# Mutating a nanobody against polyisoprenoid-binding protein

Target, a polyisoprenoid-binding protein from Pseudomonadota: MSKTPIAFMLAGLLAAPAFAADTYTADVSHTYPAFEVSHLGFSMGRGRFDKTSAKISLDRTGKKGALDVSIDTASINTGWAKRDDHLRGEDFFNVAKFPAMIYKSTNFKFDGDRLVGVDGELTLLGVTKPVSLTVTGFRCGPHPMNKKELCGADAVASVKRSDFGMKYGLPAIGDDIRISIGIEAFKD

Starting nanobody, numbered sequentially along the chain: QVQLVESGGGLVQPGGSLRLSCAASGFTFSDAYMTWVRQAPGKGPEWIADIYGDRELYRDDSTKGRFTISRDNAKNTLYLQMTSLKPEDTALYYCTALELVDPDTDRFAEYRGPGTQVTVSS

The predicted pose of the binder on its target:
């Protein structure tokens, strides 16, 4: 008389996959927030900040991320030293009191796997306001020399400088600031 | 001595019109960027429009099509023609003048008048 062996199936606990975010550090030598502003009604003046640091976390599968940016306000560069000295002063960036401009994300927006927007808050002159970025380019891949994963992005935004209390020369020096950002960041 | 003196404010019904004037002296009026600004109680200033020469360079959206900035350099006078007035237009209206004093650094001398009150209510 054969007895059928009772096979005990151990139901393995299927742990949900851990949410995994990769972290990235911005390459300061390829990361430049830039701006345009109307000058005296004749042309658009342009400048950038030469020293910007950022930390990024990104989960493309989970469609999540975080962005923390610190811009050295003393690094402002419009290509004219006397103007840049004025821009560092109390009439504009007041870099002695406010050495950094800070952006912290609150939400990443995706279209499929592609990052298309970031919601967040800009702190400028100690004033914090919501500012959204439109991501116009986003690409990751191995760096051609060191083979480390590199992500690059382009983004645009707009602010009114008066919303942050920067009122000097208004409106002959324009209130509407168009922002263009290029960033490159290596995976940690 | 620089002076800017506004006039023409007052009480007006919704849908009404007013013309504000800003009389200027003590600087070269024709060289200045002239601006109308308004401020309601408990609110920050709003830049309405500016003018240099005979050209409007800046215009806020809330008054576009209703308010017209102009100047008469022979009379050293800036104007704001206001039409289709709304209760939301109630504010102190004042003019400012910007004289560019150093183009290398974009430094201005700025002058401001005491303002004229505009009240829009039924």
């Amino acid at each position: 008389m054969s007895k059928t062996p009772i096979a005990f199936m151990l139901a393995g606990l299927l742990a949900a996959p851990a949410f995994a975010a990769d972290t990235y550090t911005a390459d300061v030598s390829h990361t430049y927030p830039a701006f345009e502003v109307s000058h005296l009604g004749f042309s658009m003046g342009r400048g950038r900040f030469d020293k910007t640091s950022a930390k990024i976390s990104l989960d493309r599968t989970g469609k999540k991320g975080a962005l923390d940016v610190s811009i050295d306000t003393a690094s402002i560069n419009t290509g004219w030293a006397k103007r840049d000295d004025h821009l560092r002063g109390e009439d504009f960036f007041n870099v002695a009191k406010f050495p950094a401009m800070i952006y912290k994300s609150t939400n990443f927006k995706f279209d499929g796997d592609r990052l298309v927007g970031v919601d967040g808050e800009l702190t400028l002159l100690g004033v914090t306001k919501p500012v959204s970025l439109t991501v116009t380019g986003f690409r990751c891949g191995p760096h051609p020399m060191n083979k480390k994963e590199l992500c690059g992005a382009d983004a645009v935004a707009s602010v009114k400088r008066s919303d942050f209390g920067m009122k000097y020369g208004l409106p002959a020096i324009g209130d509407d600031i168009r922002i263009s950002i290029g960033i490159e960041a290596f995976k940690d | 001595q620089v002076q800017l003196v506004e006039s023409g404010g007052g009480l007006v019904q919704p849908g009404g019109s007013l013309r504000l004037s800003c009389a200027a002296s003590g600087f070269t009026f024709s060289d200045a960027y002239m601006t109308w600004v308004r401020q309601a109680p408990g609110k920050g200033p709003e830049w309405i429009a500016d003018i240099y020469g005979d050209r409007e360079l800046y215009r806020d959206d809330s008054t576009k099509g209703r308010f017209t900035i102009s100047r008469d350099n022979a009379k050293n006078t800036l104007y704001l023609q206001m039409t289709s007035l709304k209760p939301e237009d109630t504010a102190l209206y004042y003019c400012t003048a910007l004289e560019l004093v150093d183009p290398d650094t974009d430094r201005f001398a700025e002058y401001r008048g005491p303002g004229t009150q505009v009240t829009v209510s039924s």

Every structure and binding effect described here was predicted by computation rather than measured.

## D50->S + D104->S + R107->K + F108->R

The first design carried D50->S + D104->S + R107->K + F108->R, and predicted binding declined sharply. No reliable pose emerged. Binder F108 had rested against target L40, Y168, G169, A172 and I173, a largely nonpolar patch that probably suited a charged arginine poorly.

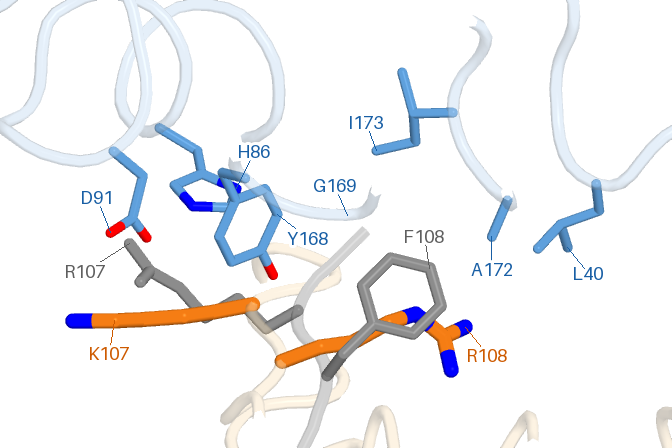
F108->R + R107->K, with old side chains gray, new ones orange, and target residues including L40, H86, D91 and Y168 blue. Only one of the repeated predictions is pictured each time, with dashes for its possible hydrogen bonds; only those that persist from model to model count as bonds in the text.

## Y33->W + D104->F + D106->V + R107->K

With Y33->W + D104->F + D106->V + R107->K, the complex was predicted to form far less readily. Its geometry was uncertain, but nonpolar replacements could preserve neither binder D104's salt bridge to target K82 nor binder D106's hydrogen bond to target H39.

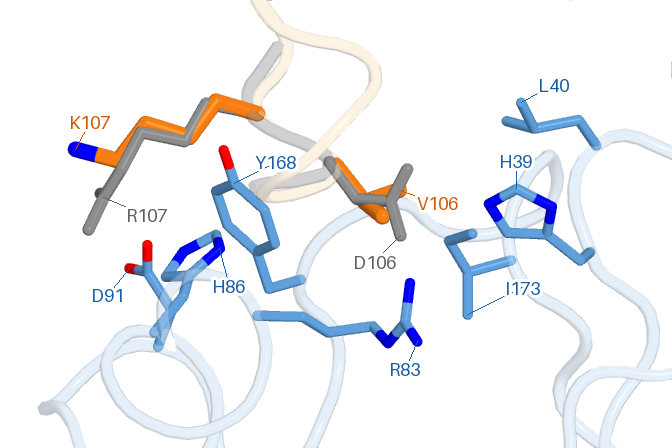
D106->V + R107->K near target H39, H86 and D91.

## Y58->K + F108->W

Y58->K + F108->W strongly disfavored predicted binding and left no dependable pose. The binder gave up a ring that had touched target P171, and tryptophan may have fitted the phenylalanine site poorly.

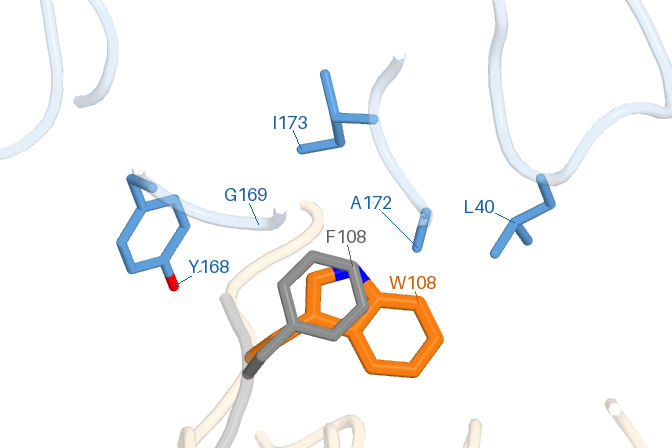
F108->W near target L40, Y168 and I173.

## D50->W + D106->N

D50->W + D106->N greatly reduced predicted target engagement. The binder could not be placed reliably. Tryptophan might have crowded target P171, while asparagine removed a charge beside target H39.

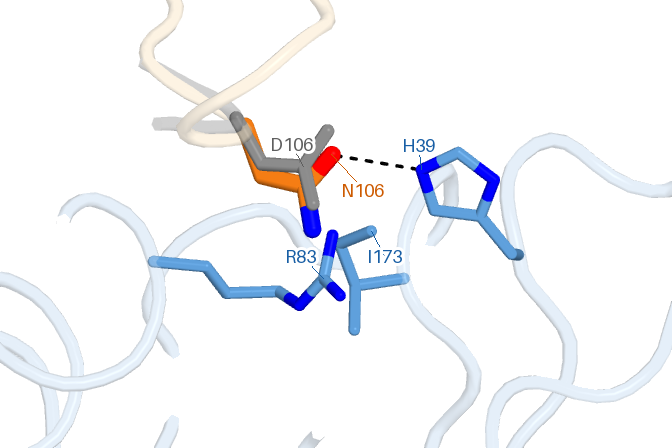
D106->N near target H39, R83 and I173.

## D106->N + F108->Y

In the D106->N + F108->Y design, modelled binding was far weaker than at the start. Both mutations were conservative, yet no convincing pose remained. Burying tyrosine's hydroxyl in the target's nonpolar patch may have been costly, though the asparagine could also have been responsible.

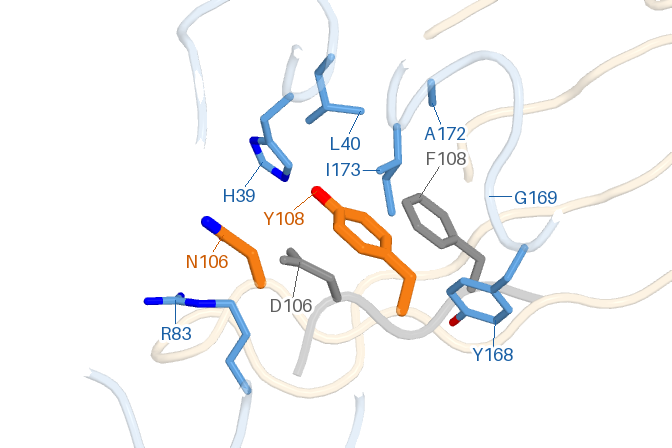
D106->N + F108->Y near target H39, L40 and Y168.

## L57->R + L98->N

L57->R + L98->N was a predicted loss for binding. Binder R57 gained a hydrogen bond to the backbone of target P171, but binder Y58 lost contact with that proline. Binder N98 only grazed the loop where leucine had packed against target G169, suggesting that the lost packing outweighed the gains.

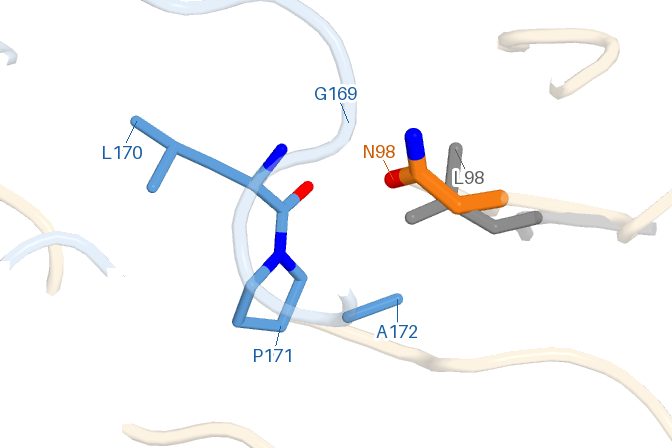
L98->N near target G169, L170 and P171.

## Y58->R + F108->R

The next change, Y58->R + F108->R, brought a steep decline in predicted binding. Two binder rings that had packed against the target became flexible cations, and no trustworthy pose emerged. The starting nanobody remained the best design so far.

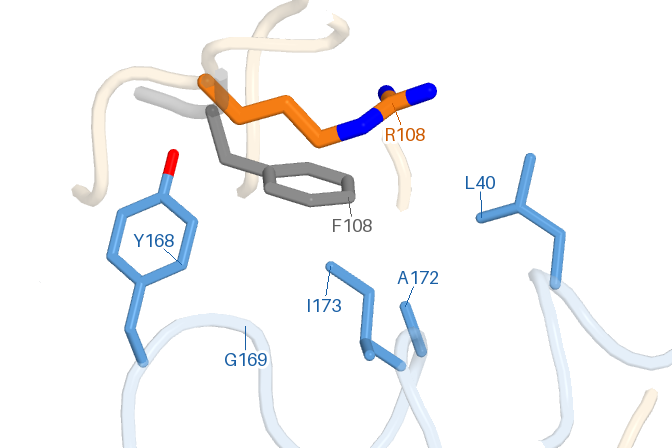
F108->R near target L40, A172 and I173.

## Y33->F + D106->W

Upon Y33->F + D106->W, the complex was predicted to form more readily, and both mutations were carried forward. Binder D106 had reached only target H39. Tryptophan still hydrogen-bonded there and also packed against target V37, R83, L87 and I173, apparently filling space that aspartate had left empty.

Binder P103 and D104 gained backbone hydrogen bonds to target H39 and R83, respectively, although a hydrogen bond to target W80 and a salt bridge to target D91 disappeared. Binder F33, lacking the hydroxyl, lost its hydrogen bond to target L40 but stayed against it.

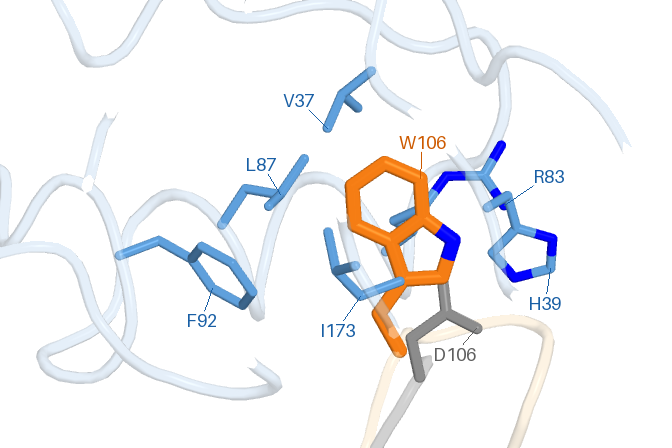
D106->W near target V37, H39, R83, L87 and I173.

## D50->I + L98->G

D50->I + L98->G heavily disfavored modelled binding. Binder I50 still touched target P171, but G98 lost leucine's contact with target G169, and binder F108 stopped packing against target Y168. Removing the leucine side chain may have loosened CDR3.

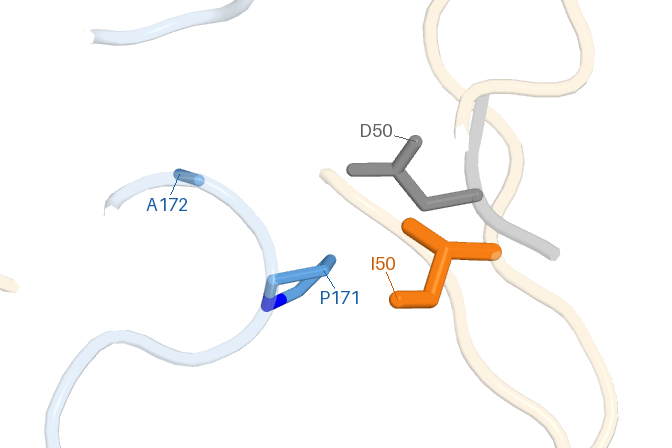
D50->I near target P171 and A172.

## D31->N + F33->Y + W106->D + R107->Y

D31->N + F33->Y + W106->D + R107->Y left predicted engagement far below the best design so far. Binder Y33 recovered its hydrogen bond to target L40, but D106 lost tryptophan's packing against target V37, R83 and L87, a likely source of the drop. Binder N31 made no lasting contact, and Y107 stayed against target H86.

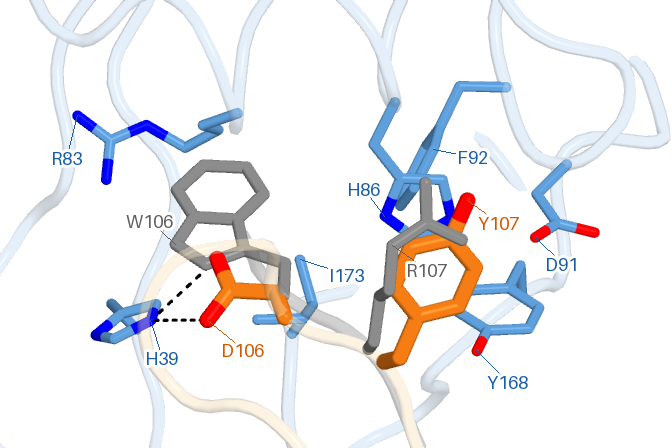
W106->D + R107->Y near target H39, R83 and H86.

## F33->Y + L98->N + T105->V + W106->D

In the F33->Y + L98->N + T105->V + W106->D design, expected binding was much weaker. Binder V105 kept threonine's contacts, so the likelier causes were the missing tryptophan and binder N98, which only brushed target G169 and L170. The backbone hydrogen bonds to target H39 and R83 were also lost.

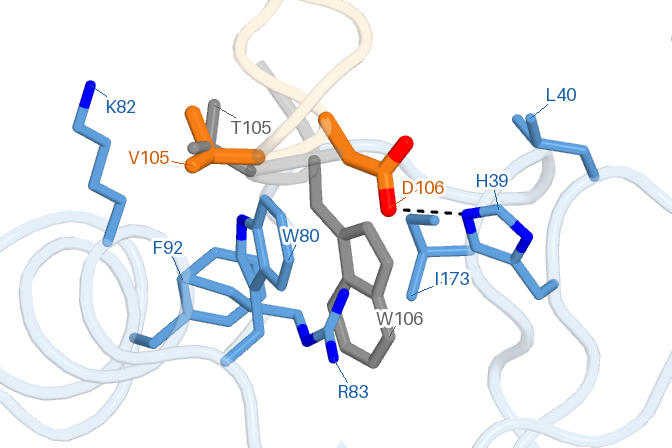
T105->V + W106->D near target H39, K82 and R83.

## P103->G + F108->I

P103->G + F108->I was a loss for predicted binding. Both positions kept their backbone hydrogen bonds, but binder I108 packed only against target I173. A branched side chain apparently could not cover the patch as the flat ring had, and glycine may also have made the loop floppier.

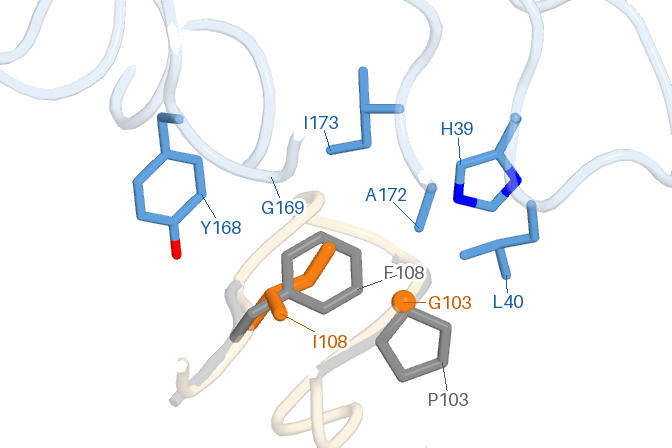
P103->G + F108->I near target H39, Y168 and I173.

## D31->N + D54->S + T105->A + R107->Y

The binder next received D31->N + D54->S + T105->A + R107->Y, and predicted binding improved, so all four were kept. Binder N31 and S54 had no stable target contact, while A105 and Y107 retained their predecessors' contacts along the target helix bearing K82, R83 and H86.

The gains appeared nearby: binder D102 formed a salt bridge with target K82, and binder W106 reached target F92. CDR3 may have settled more snugly, though no single mutation could be credited.

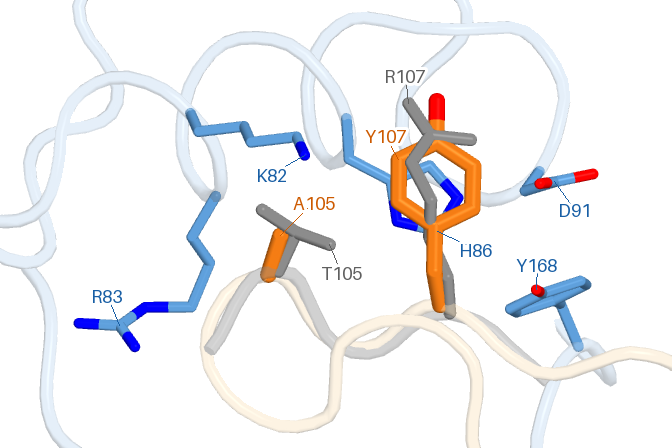
T105->A + R107->Y near target K82, R83 and H86.

## L98->T + E99->T + A105->T + W106->D

With L98->T + E99->T + A105->T + W106->D, the modelled complex formed far less readily. New hydrogen bonds appeared, including one from binder T98 to the backbone of target L170. They apparently could not offset the loss of tryptophan's packing against target V37, R83, L87, F92 and I173.

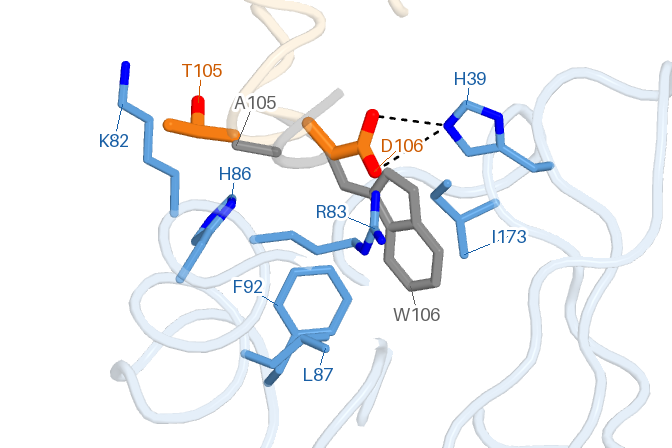
A105->T + W106->D near target H39, K82, L87 and F92.

## G53->L + E56->I + L57->K + L100->I

G53->L + E56->I + L57->K + L100->I favored predicted binding, and this became the best design so far. Binder L53 reached target F42 and binder I100 met target L40, both from positions that had lacked a lasting contact. Binder I56 and K57 made none.

Binder F33 gained contact with target P171 as binder T35 and Y58 lost theirs, and binder W47 left target L170. The new nonpolar packing plausibly outweighed those losses.

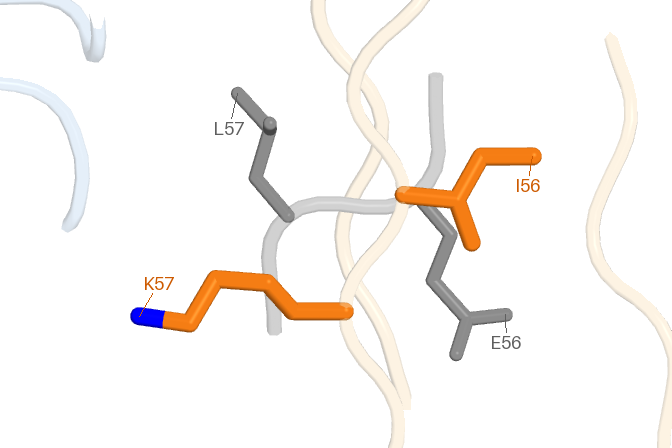
E56->I + L57->K, with the old binder laid onto the new pose and no target residue close enough to draw.

## D104->Y + F108->W

D104->Y + F108->W sharply reduced computed engagement. Binder Y104 kept aspartate's contacts, but W108 no longer packed against target G169 or I173. Binder I100 and W106 also lost touch with target L40 and F92, respectively, suggesting that the added bulk displaced CDR3.

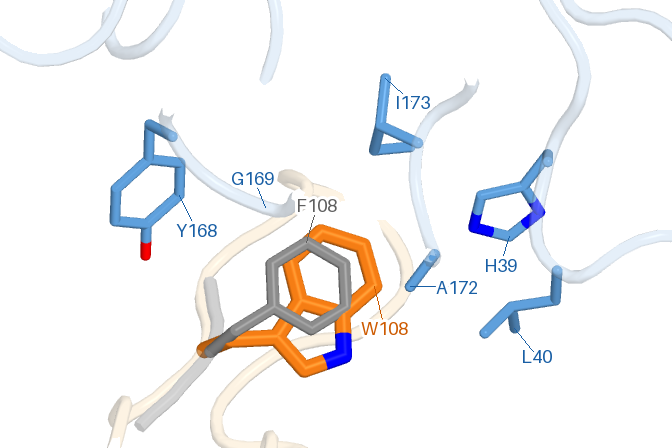
F108->W near target L40, G169 and I173.

## F33->M + L53->M + I100->F + W106->V

In the F33->M + L53->M + I100->F + W106->V design, predicted binding was far weaker, with no credible pose. Valine was probably too small to replace binder W106, but the residues facing target L40 and F42 changed too, obscuring the cause.

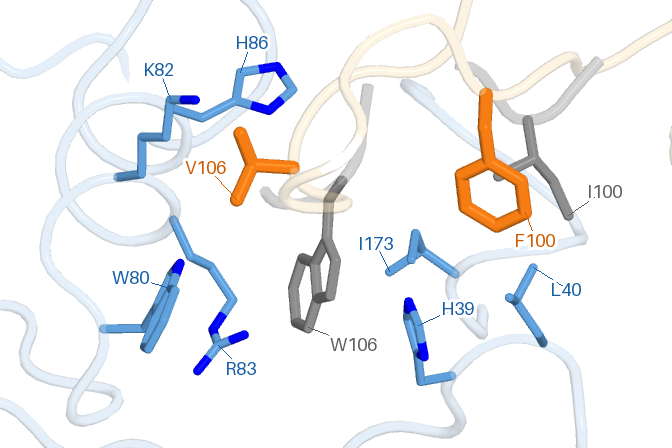
I100->F + W106->V near target H39, L40, R83 and I173.

## Y52->N + Y107->L

Y52->N + Y107->L was a large predicted loss for binding. Binder L107 still lay against target H86, and position 52 lost only a glancing contact with target F42. These small differences did not explain the drop.

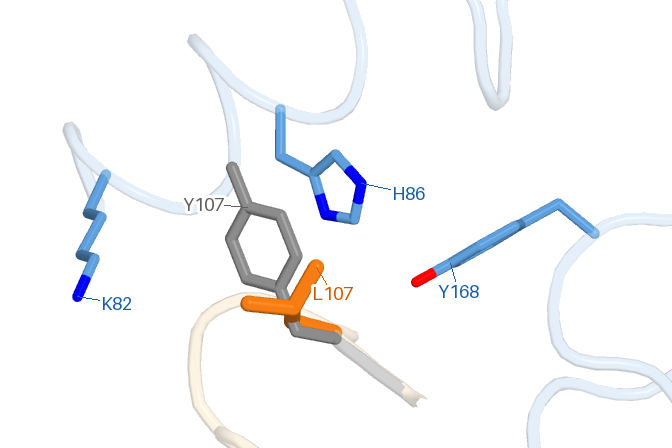
Y107->L near target K82, H86 and Y168.

## The final design and what the target wants

The best design overall was: QVQLVESGGGLVQPGGSLRLSCAASGFTFSNAFMTWVRQAPGKGPEWIADIYLSRIKYRDDSTKGRFTISRDNAKNTLYLQMTSLKPEDTALYYCTALEIVDPDAWYFAEYRGPGTQVTVSS

It carried D31->N + Y33->F + G53->L + D54->S + E56->I + L57->K + L100->I + T105->A + D106->W + R107->Y. Its interface was modelled with confidence, and it was predicted to bind far better than the start.

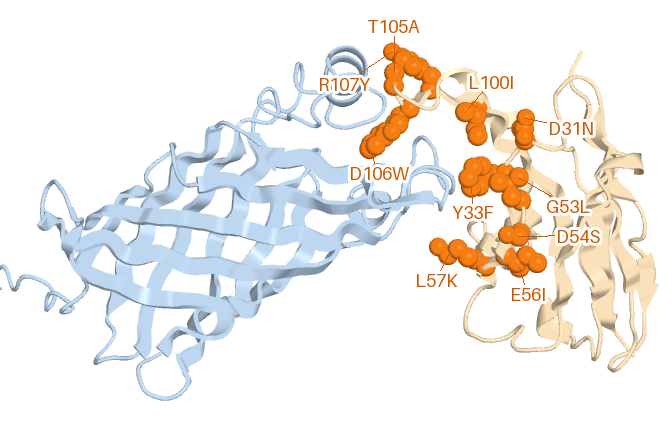
The whole final complex, with the target pale blue, the binder pale orange and side chains that differ from the start as orange spheres.

The predictions favored two aromatic anchors in the binder's CDR3: tryptophan at 106, reaching target V37, H39, L87 and F92, and phenylalanine at 108, between target L40 and the loop from Y168 to I173. Around them, they favored nonpolar binder residues F33, L53, L98 and I100 against the target loops and F42. The target helix was met by an acidic D102, a small A105, an aromatic Y107 and hydrogen bonds from the binder backbone.

Mutations always came in groups, so preferences at single positions remained inferences. With that caveat, the predictions argued against shrinking binder W106, swapping F108 for a charged, branched or larger aromatic side chain, or making L98 tiny or polar. Extra hydrogen bonds did not rescue designs that gave up this packing.